A phenylalanine on one of the target's helices formed the landmark of this binding site, with other nonpolar side chains beside it and many acidic ones in the surrounding helices and loops. The target was a metal-binding protein from Bacillota, and the binder was a 68-residue minibinder that met it with three strands and a helix. All structures and binding effects described here were predicted by computation, and none was measured in the laboratory.

Target sequence: MISHEELEEFICQFPVYQYAFFKPEEIDFSFRVRWICEKECERYNSTWACPPAVGTVEECRKRCLDYKECFLFSTIAEVSDVINFEETLATRKEHEKITAAIEAFVREKGTDCMALSTESCDICEVCTYPDAPCRFPQKMHPCVESHGIIVCELAEKYNMEFTLSANQILWFGILFLK

Starting binder sequence: RLRLHDIKGNLSIAVSEGDPSRMHIFYIRPTEEILDRLERYVNRKYPDDPDYDEFIDLINRFRERLRQ

Co-folded model of the target and the binder:
Amino acid sequence: MISHEELEEFICQFPVYQYAFFKPEEIDFSFRVRWICEKECERYNSTWACPPAVGTVEECRKRCLDYKECFLFSTIAEVSDVINFEETLATRKEHEKITAAIEAFVREKGTDCMALSTESCDICEVCTYPDAPCRFPQKMHPCVESHGIIVCELAEKYNMEFTLSANQILWFGILFLK
Amino acid sequence: RLRLHDIKGNLSIAVSEGDPSRMHIFYIRPTEEILDRLERYVNRKYPDDPDYDEFIDLINRFRERLRQ
């Protein structure tokens, strides 16, 4: 498995603000967050990254617990107003590139990983779900909330800032390593 | 479209601005400045929304907590 030092050195080139390593067993899985995904998200039952395709909360929990370690990180971007959602959402693209670069590096070093995303999948114009397997299973990031994970709770647990100011946005990513 | 929730003392903002079938969710630890900006946004974009009073009530509940 990749060492903490290797990963820490690699991420220095990106605007990573804070990070933490912890065991998957330390996550308090919550079906309230899963309920929000099922009730509020129009993407429910529409992609391989969403419920029901990702499985039940218990199945998601078991999958997460098969990994040895979690790497939680945040990236920082400057905005004129965090409540300008068009501007704020536009900064997400850089976070996704950083996440993909971290995944690629971890795999290049021989570590298997699963990255979860705080956004719905938009890789394909039309998802193959449910009629065929995902076209890009290595690039598809299952939804973090669908796994019952509350990112802001994890941030607090590991003394990571979740909000800095009205002019800065923090985007979170999580990798499961084994 | 706009939805606001209190998730364990943090502000959850779900918004769709562009693709109406796609909601984007932000979790923010509120500050006075962020709540002021959010209220102005709600007043500008959603003044006639059937949930308007609920948006304002939630914003004010967060303000009260910050001031304790």
């Amino acid at each position: 498995m990749i060492s903490h030092e290797e990963l820490e050195e690699f991420i220095c080139q990106f605007p990573v603000y804070q990070y933490a390593f912890f065991k998957p067993e330390e996550i308090d899985f919550s079906f309230r967050v899963r309920w929000i995904c099922e009730k509020e998200c129009e993407r429910y039952n529409s992609t391989w990254a969403c419920p029901p395709a990702v499985g039940t909360v218990e199945e998601c929990r078991k999958r997460c617990l098969d990994y040895k370690e979690c790497f939680l990180f945040s990236t920082i971007a400057e905005v004129s107003d965090v409540i300008n959602f068009e501007e704020t959402l536009a900064t997400r693209k850089e976070h996704e590139k950083i996440t993909a670069a971290i995944e690629a590096f971890v795999r290049e070093k021989g570590t298997d990983c699963m990255a979860l995303s705080t956004e719905s999948c938009d890789i394909c114009e039309v998802c193959t779900y449910p009629d065929a397997p995902c076209r890009f299973p290595q690039k598809m990031h299952p939804c973090v909330e669908s796994h019952g994970i509350i990112v802001c709770e994890l941030a607090e647990k590991y003394n990571m800032e979740f909000t800095l100011s009205a002019n800065q946005i923090l985007w979170f990513g999580i990798l499961f390593l084994k | 479209r706009l939805r606001l929730h209190d998730i364990k003392g943090n502000l959850s903002i779900a918004v769709s601005e562009g693709d109406p079938s796609r909601m984007h969710i932000f979790y923010i630890r509120p500050t006075e400045e962020i709540l002021d900006r959010l209220e102005r946004y709600v007043n500008r974009k959603y003044p006639d929304d059937p949930d308007y009073d609920e948006f304002i009530d939630l914003i004010n509940r967060f303000r009260e907590r910050l001031r304790q």

In the starting model, that phenylalanine, target F85, lay against binder I13, V15, E17, F26 and Y41. The binder's third strand ran along the site, with R22 near one end pairing with target E119 and D122, and R29 just beyond the other pairing with target E156 and E161. The binder helix covered target I83. Each variant was compared with the baseline, the best design at that point, and all mutations were in the binder.

H5Y increased predicted affinity. Histidine in the first strand had only grazed target E40, whereas tyrosine rested on target I36. The larger ring probably helped by covering nonpolar surface that histidine did not reach in this model. The variant became the baseline.

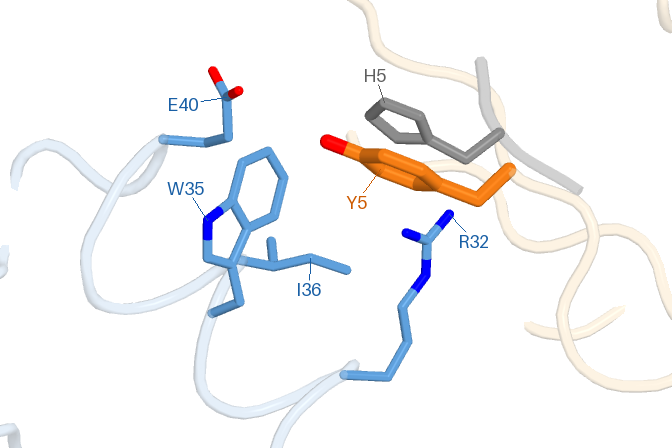
H5Y beside target R32, W35, I36 and E40, with the old side chain gray, the new one orange and target residues blue. Dashes in these pictures mark polar contacts in a single prediction; some don't hold up in repeat predictions, and the text doesn't count them.

Y41F left the ranking essentially unchanged. Both rings lay against target I83 and F85, which suggested that the tyrosine hydroxyl contributed little at this helix position. The baseline kept tyrosine.

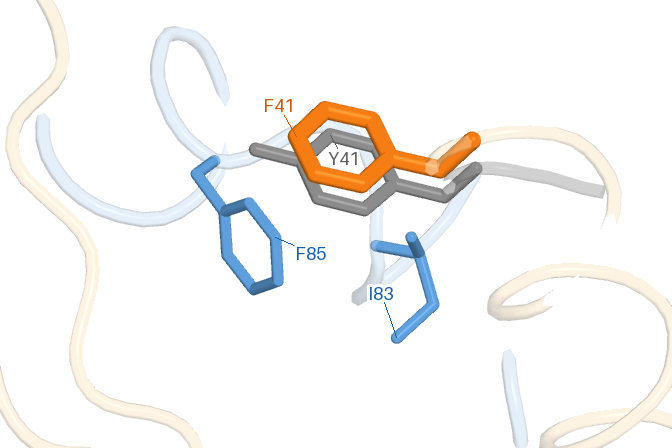
Y41F with target I83 and F85.

S21A+Y27V+R37E+L38A ranked far lower, and no reliable bound structure emerged. In the baseline, binder Y27 had contacted target C152 and F162, L38 had contacted target I83, and R37 had formed a salt bridge with target D81. Shrinking two packing residues and placing an acid opposite an aspartate were all plausible liabilities, but their effects could not be separated.

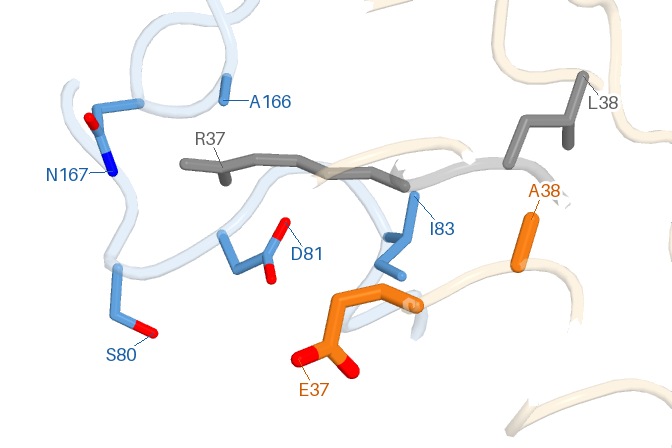
R37E and L38A near target D81, I83 and A166.

With R3F+I25F, predicted affinity rose. Binder F3 still touched target E40, although the arginine's salt bridge was gone. In the third strand, I25 had reached only target I36, while F25 also contacted target T118 and E145 and made a backbone-to-backbone hydrogen bond with T118. The ring may have filled this space more completely and seated the strand closer, though neither mutation was tested alone here. Both were carried forward.

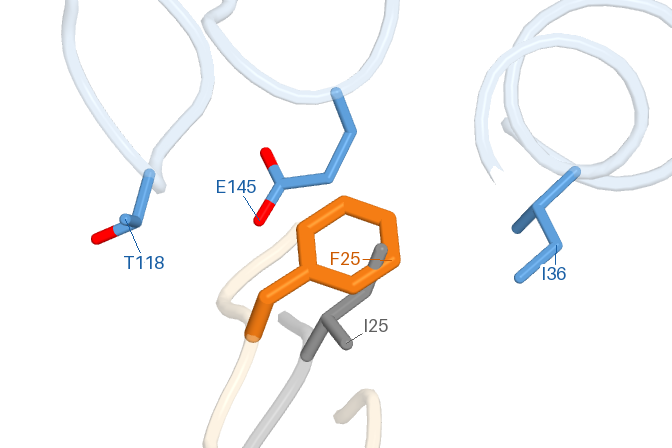
I25F among target I36, T118 and E145.

M23R caused a large decrease in predicted affinity. Methionine had lain against target C41 while its backbone hydrogen-bonded to target S120. Arginine kept the C41 contact and gained a salt bridge with target E42 and a hydrogen bond to the backbone of target E40, but the bonds to S120 disappeared. The new charge pair apparently could not compensate for loosening the strand's backbone attachment.

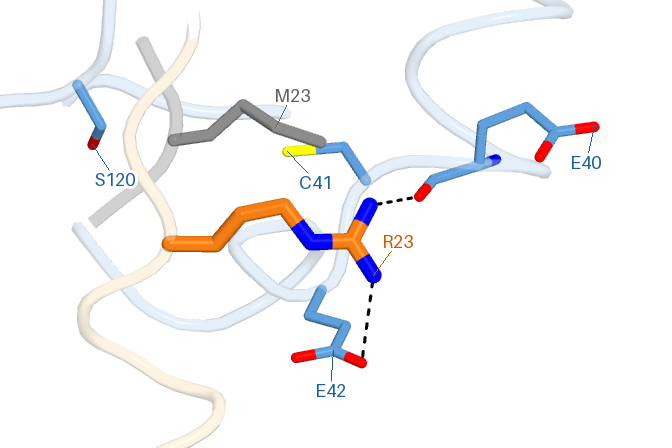
M23R with target E40, C41, E42 and S120.

Y5H, a return to the original residue, was superior by the score and entered the baseline. Tyrosine had by now been contacting target I36 and E40, with a hydrogen bond to E40. Histidine retained the I36 contact and hydrogen-bonded to both R32 and E40 of the target, as its two ring nitrogens allow. It had made neither bond in the starting design, so the preference here seemed to depend on the rest of the binder, which now carried F3 and F25.

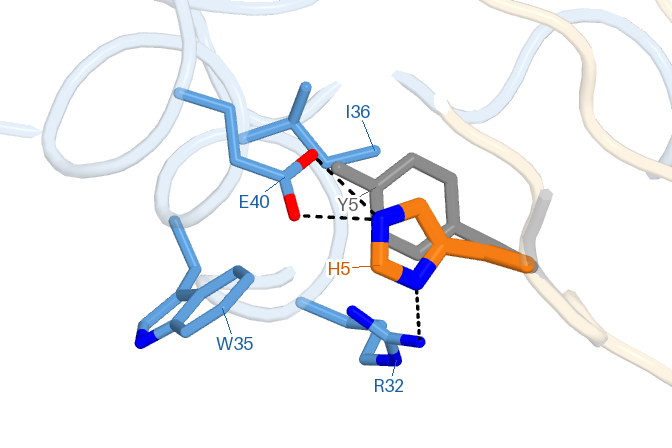
Y5H beside target R32, W35, I36 and E40.

I28L ranked far below the baseline. Isoleucine, at the end of the third strand, had touched target V82, and the leucine variant could not be placed on the target with confidence. Beta-branched residues generally suit strands, but the single known contact did not explain so large an effect.

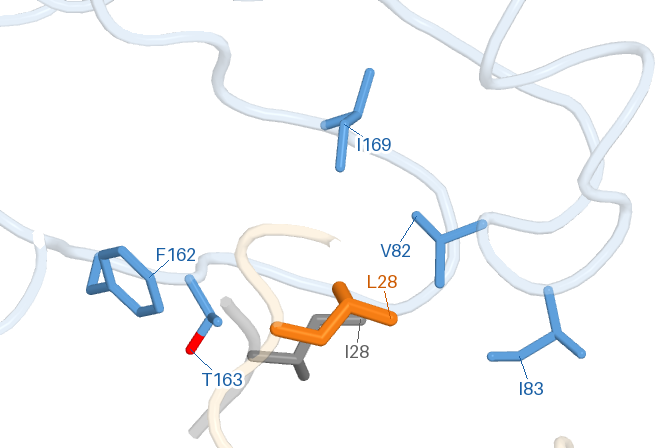
I28L near target V82, I83, F162, T163 and I169.

F26M lowered predicted affinity. Phenylalanine had spanned target F85 and W171, whereas methionine reached only F85, and binder L2 and V15 lost their respective contacts with target F85 and L89. In this background, the flexible side chain appeared to cover the aromatic patch less fully.

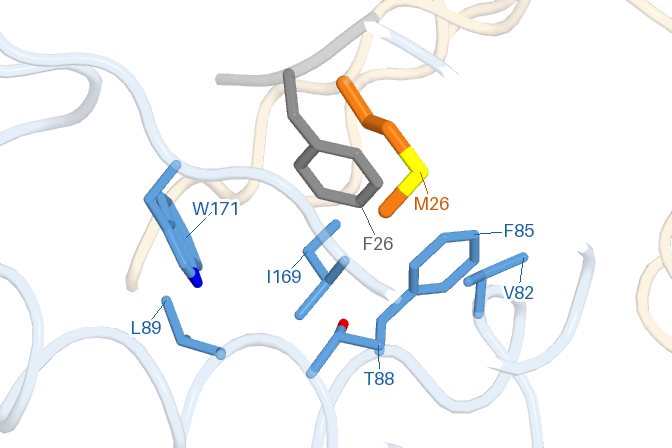
F26M facing target V82, F85, T88, L89, I169 and W171.

F26M+I28L was also inferior by the score. Binder M26 contacted target F85 and I169 but again missed W171, while L28 occupied the isoleucine's place against target V82. The pair fared less badly than I28L alone, so leucine could evidently be accommodated when its neighbor changed, although the baseline remained preferable.

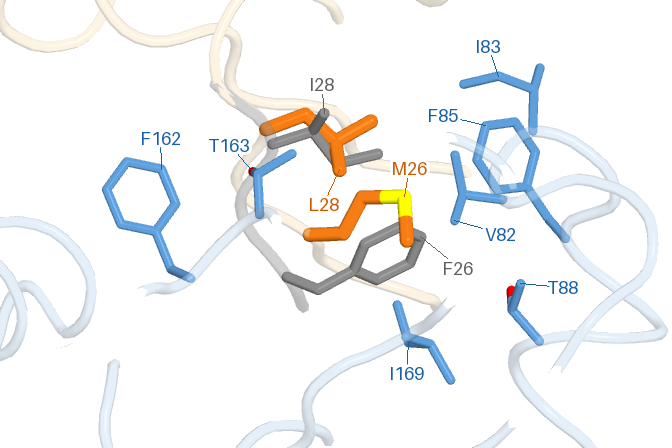
F26M and I28L with target V82, F85, T163 and I169.

For S21A+F25I+F26M+R37H, predicted affinity fell sharply. Binder A21 could not make the serine's hydrogen bond to target E42. I25 gave up the ring's contacts with target I36, T118 and E145, and its backbone bonded to target E119 instead of T118. M26 exchanged target W171 for V82 and I169, and H37 made a hydrogen bond to target D81 in place of a salt bridge. The decline may have reflected several of these losses together.

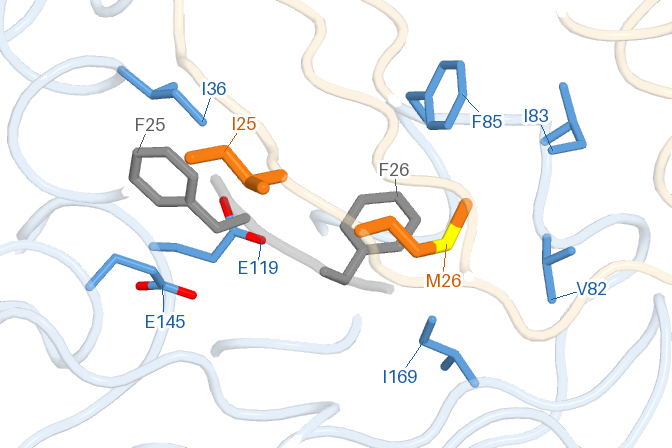
F26M and F25I with target I36, F85, E119, E145 and I169.

F25Q+Y41I ranked much lower and yielded no dependable pose. It removed two aromatic rings from the binder, one against target I36, T118 and E145 and the other against target I83, N84 and F85. A polar glutamine and a shorter isoleucine would be expected to cover those surfaces poorly, but either could have been responsible.

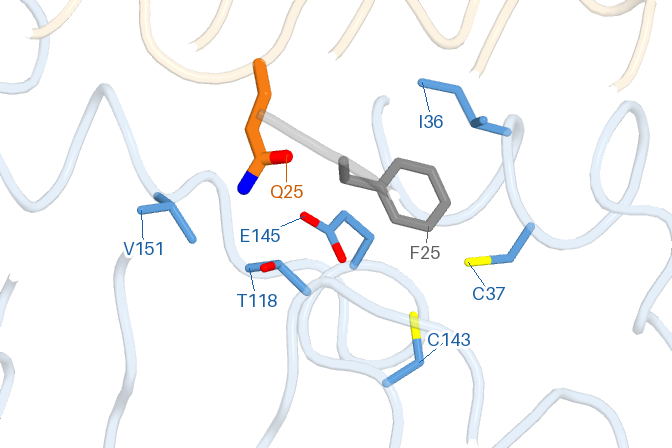
F25Q, laid onto the earlier design's pose, near target I36, C37, T118, E145 and V151.

H5I+R22W+R29E+E33I was markedly inferior by the score. Binder I5 kept target I36 but lacked the histidine's hydrogen bonds, and I33 made no stable contact. W22 lay against target R43 and the S120 to D122 loop, at the cost of the salt bridges to target E119 and D122. E29 likewise lost those to target E156 and E161, retaining only a contact with T163. Removing positive charge opposite both acidic clusters was a likely cause, although it was not isolated.

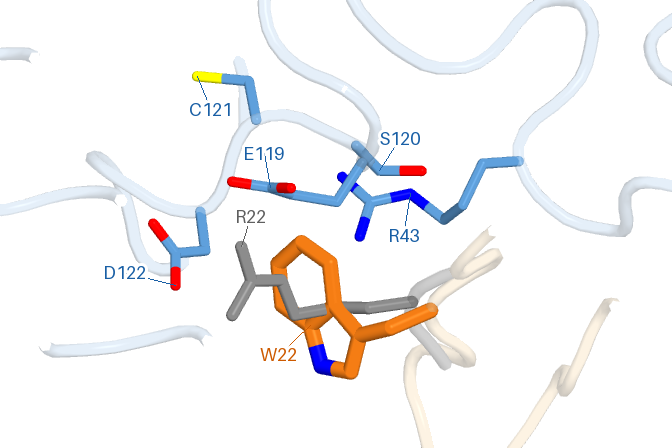
R22W against target R43, E119, S120, C121 and D122.

F3R+S12V+F26M+E33D ranked higher and became the baseline. Binder R3 touched target E40 as F3 had, V12 made no lasting contact, and D33, like the glutamate before it, only brushed target A166. This time M26 reached target W171 as well as F85 and T88, and binder Y27 gained a hydrogen bond to target E145. Since F26M alone had been unfavorable, its companions may have altered how the strands sat, perhaps through valine's preference for strand geometry. No single mutation could be credited.

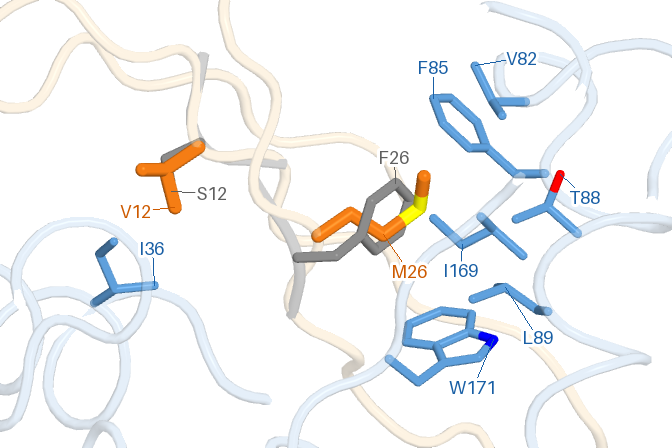
F26M and S12V with target I36, F85, T88 and W171.

S16D+M23F made no appreciable difference to predicted affinity and was not retained. Binder D16 replaced a hydrogen bond to target E42 with a salt bridge to target R43, but its charge also lay close to that of E42, and these effects may have offset one another. F23 preserved the contact with target C41 and, unlike arginine, the backbone bonds to target S120.

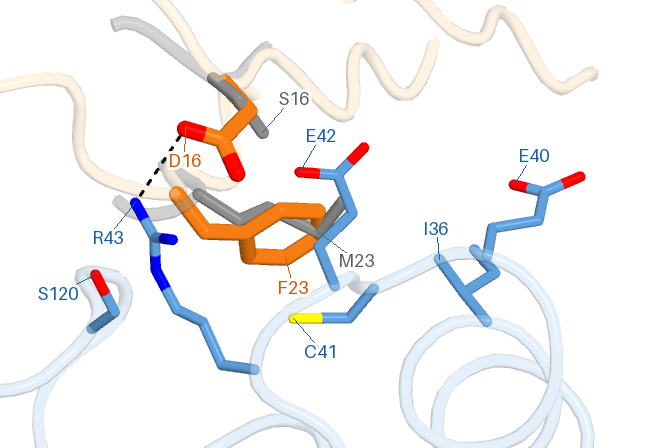
M23F and S16D near target E40, C41, E42, R43 and S120.

Y27D produced a steep drop in predicted affinity. Tyrosine had lain across target E145, V151 and C152 and hydrogen-bonded to E145, whereas aspartate touched only target F162. A short acid probably suited this site poorly because it could neither cover the nonpolar surface nor pair favorably with a glutamate.

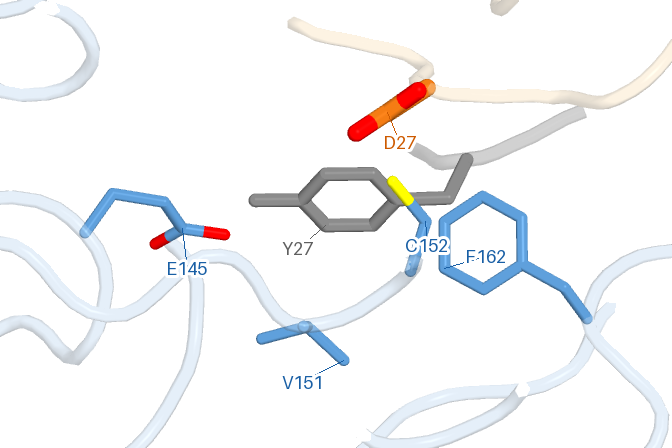
Y27D with target E145, V151, C152 and F162.

M26E+D33Y ranked below the baseline. Binder E26 contacted target F85, T88 and I169 and hydrogen-bonded to T88, but no longer reached W171. Y33 gained a contact with target A166, while binder M23 lost its backbone-to-backbone bond with target S120. The cost of placing a carboxylate in a largely nonpolar patch may have outweighed the gains, though the two mutations were not separated.

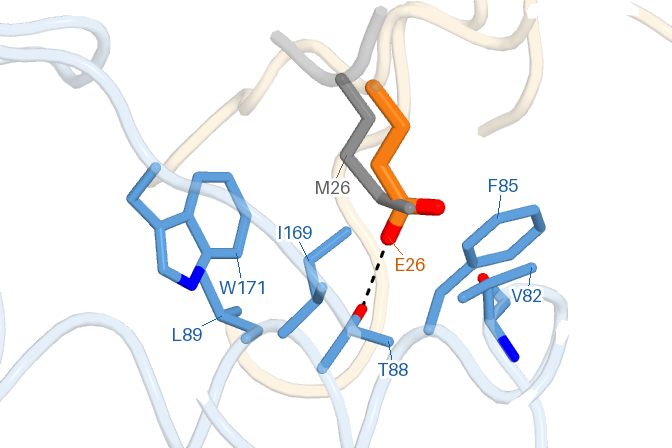
M26E facing target V82, F85, T88, L89, I169 and W171.

R3F was about level with the baseline, which kept arginine. Either side chain touched target E40, and neither made a salt bridge there. This indifference suggested that I25F had supplied the earlier gain from R3F+I25F, although the backgrounds differed.

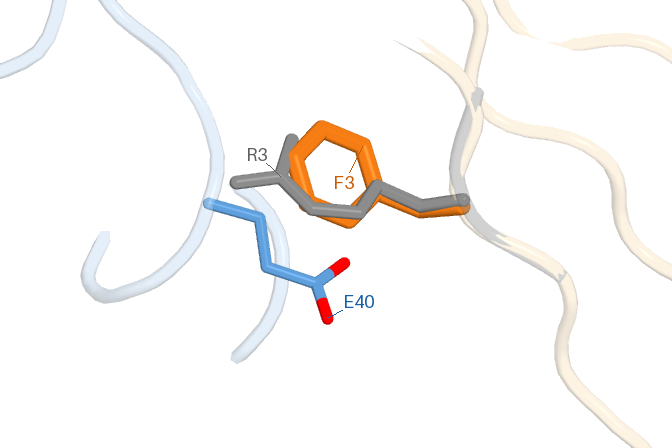
R3F beside target E40.

The best design overall was therefore the one obtained with F3R+S12V+F26M+E33D. It ranked far higher than the starting binder, and its interface was predicted with confidence. Because positions 3 and 5 had reverted, its net changes were S12V+I25F+F26M+E33D.

Final binder sequence: RLRLHDIKGNLVIAVSEGDPSRMHFMYIRPTEDILDRLERYVNRKYPDDPDYDEFIDLINRFRERLRQ

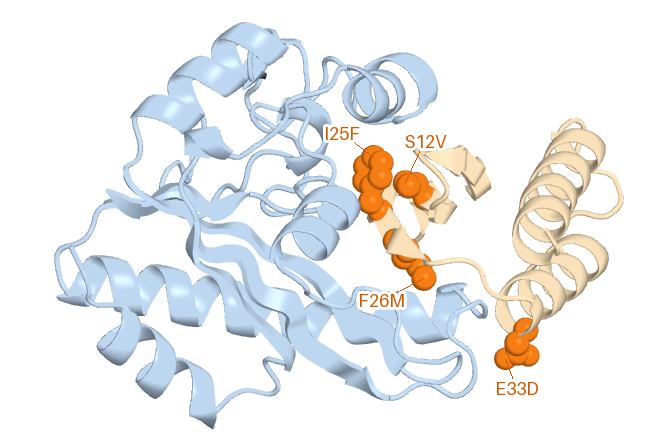
The final complex, with the target pale blue, the binder pale orange and side chains that differ from the start shown as orange spheres.

Taken together, the predictions favored a binder whose third strand was hydrogen-bonded through its backbone to target T118 and S120 and carried large, uncharged side chains in its middle. They favored methionine or phenylalanine at binder position 23 against target C41, phenylalanine at 25 against target I36, T118 and E145, and tyrosine at 27 against target E145, V151 and C152. Position 26 did best with a nonpolar residue reaching both F85 and W171 of the target, which methionine achieved in only one background, and position 28 did best with isoleucine. Around this core, the best models retained binder R22, R29 and R37 opposite the target's acidic residues, L38 and an aromatic residue at 41 over target I83, and H5 between target R32 and E40, while position 3 was permissive. Much of this evidence came from combined mutations, but the predictions consistently disfavored variants that put a charge at 23, 26 or 27, removed the ring at 25 or 27, or gave up the arginine salt bridges at 22, 29 or 37.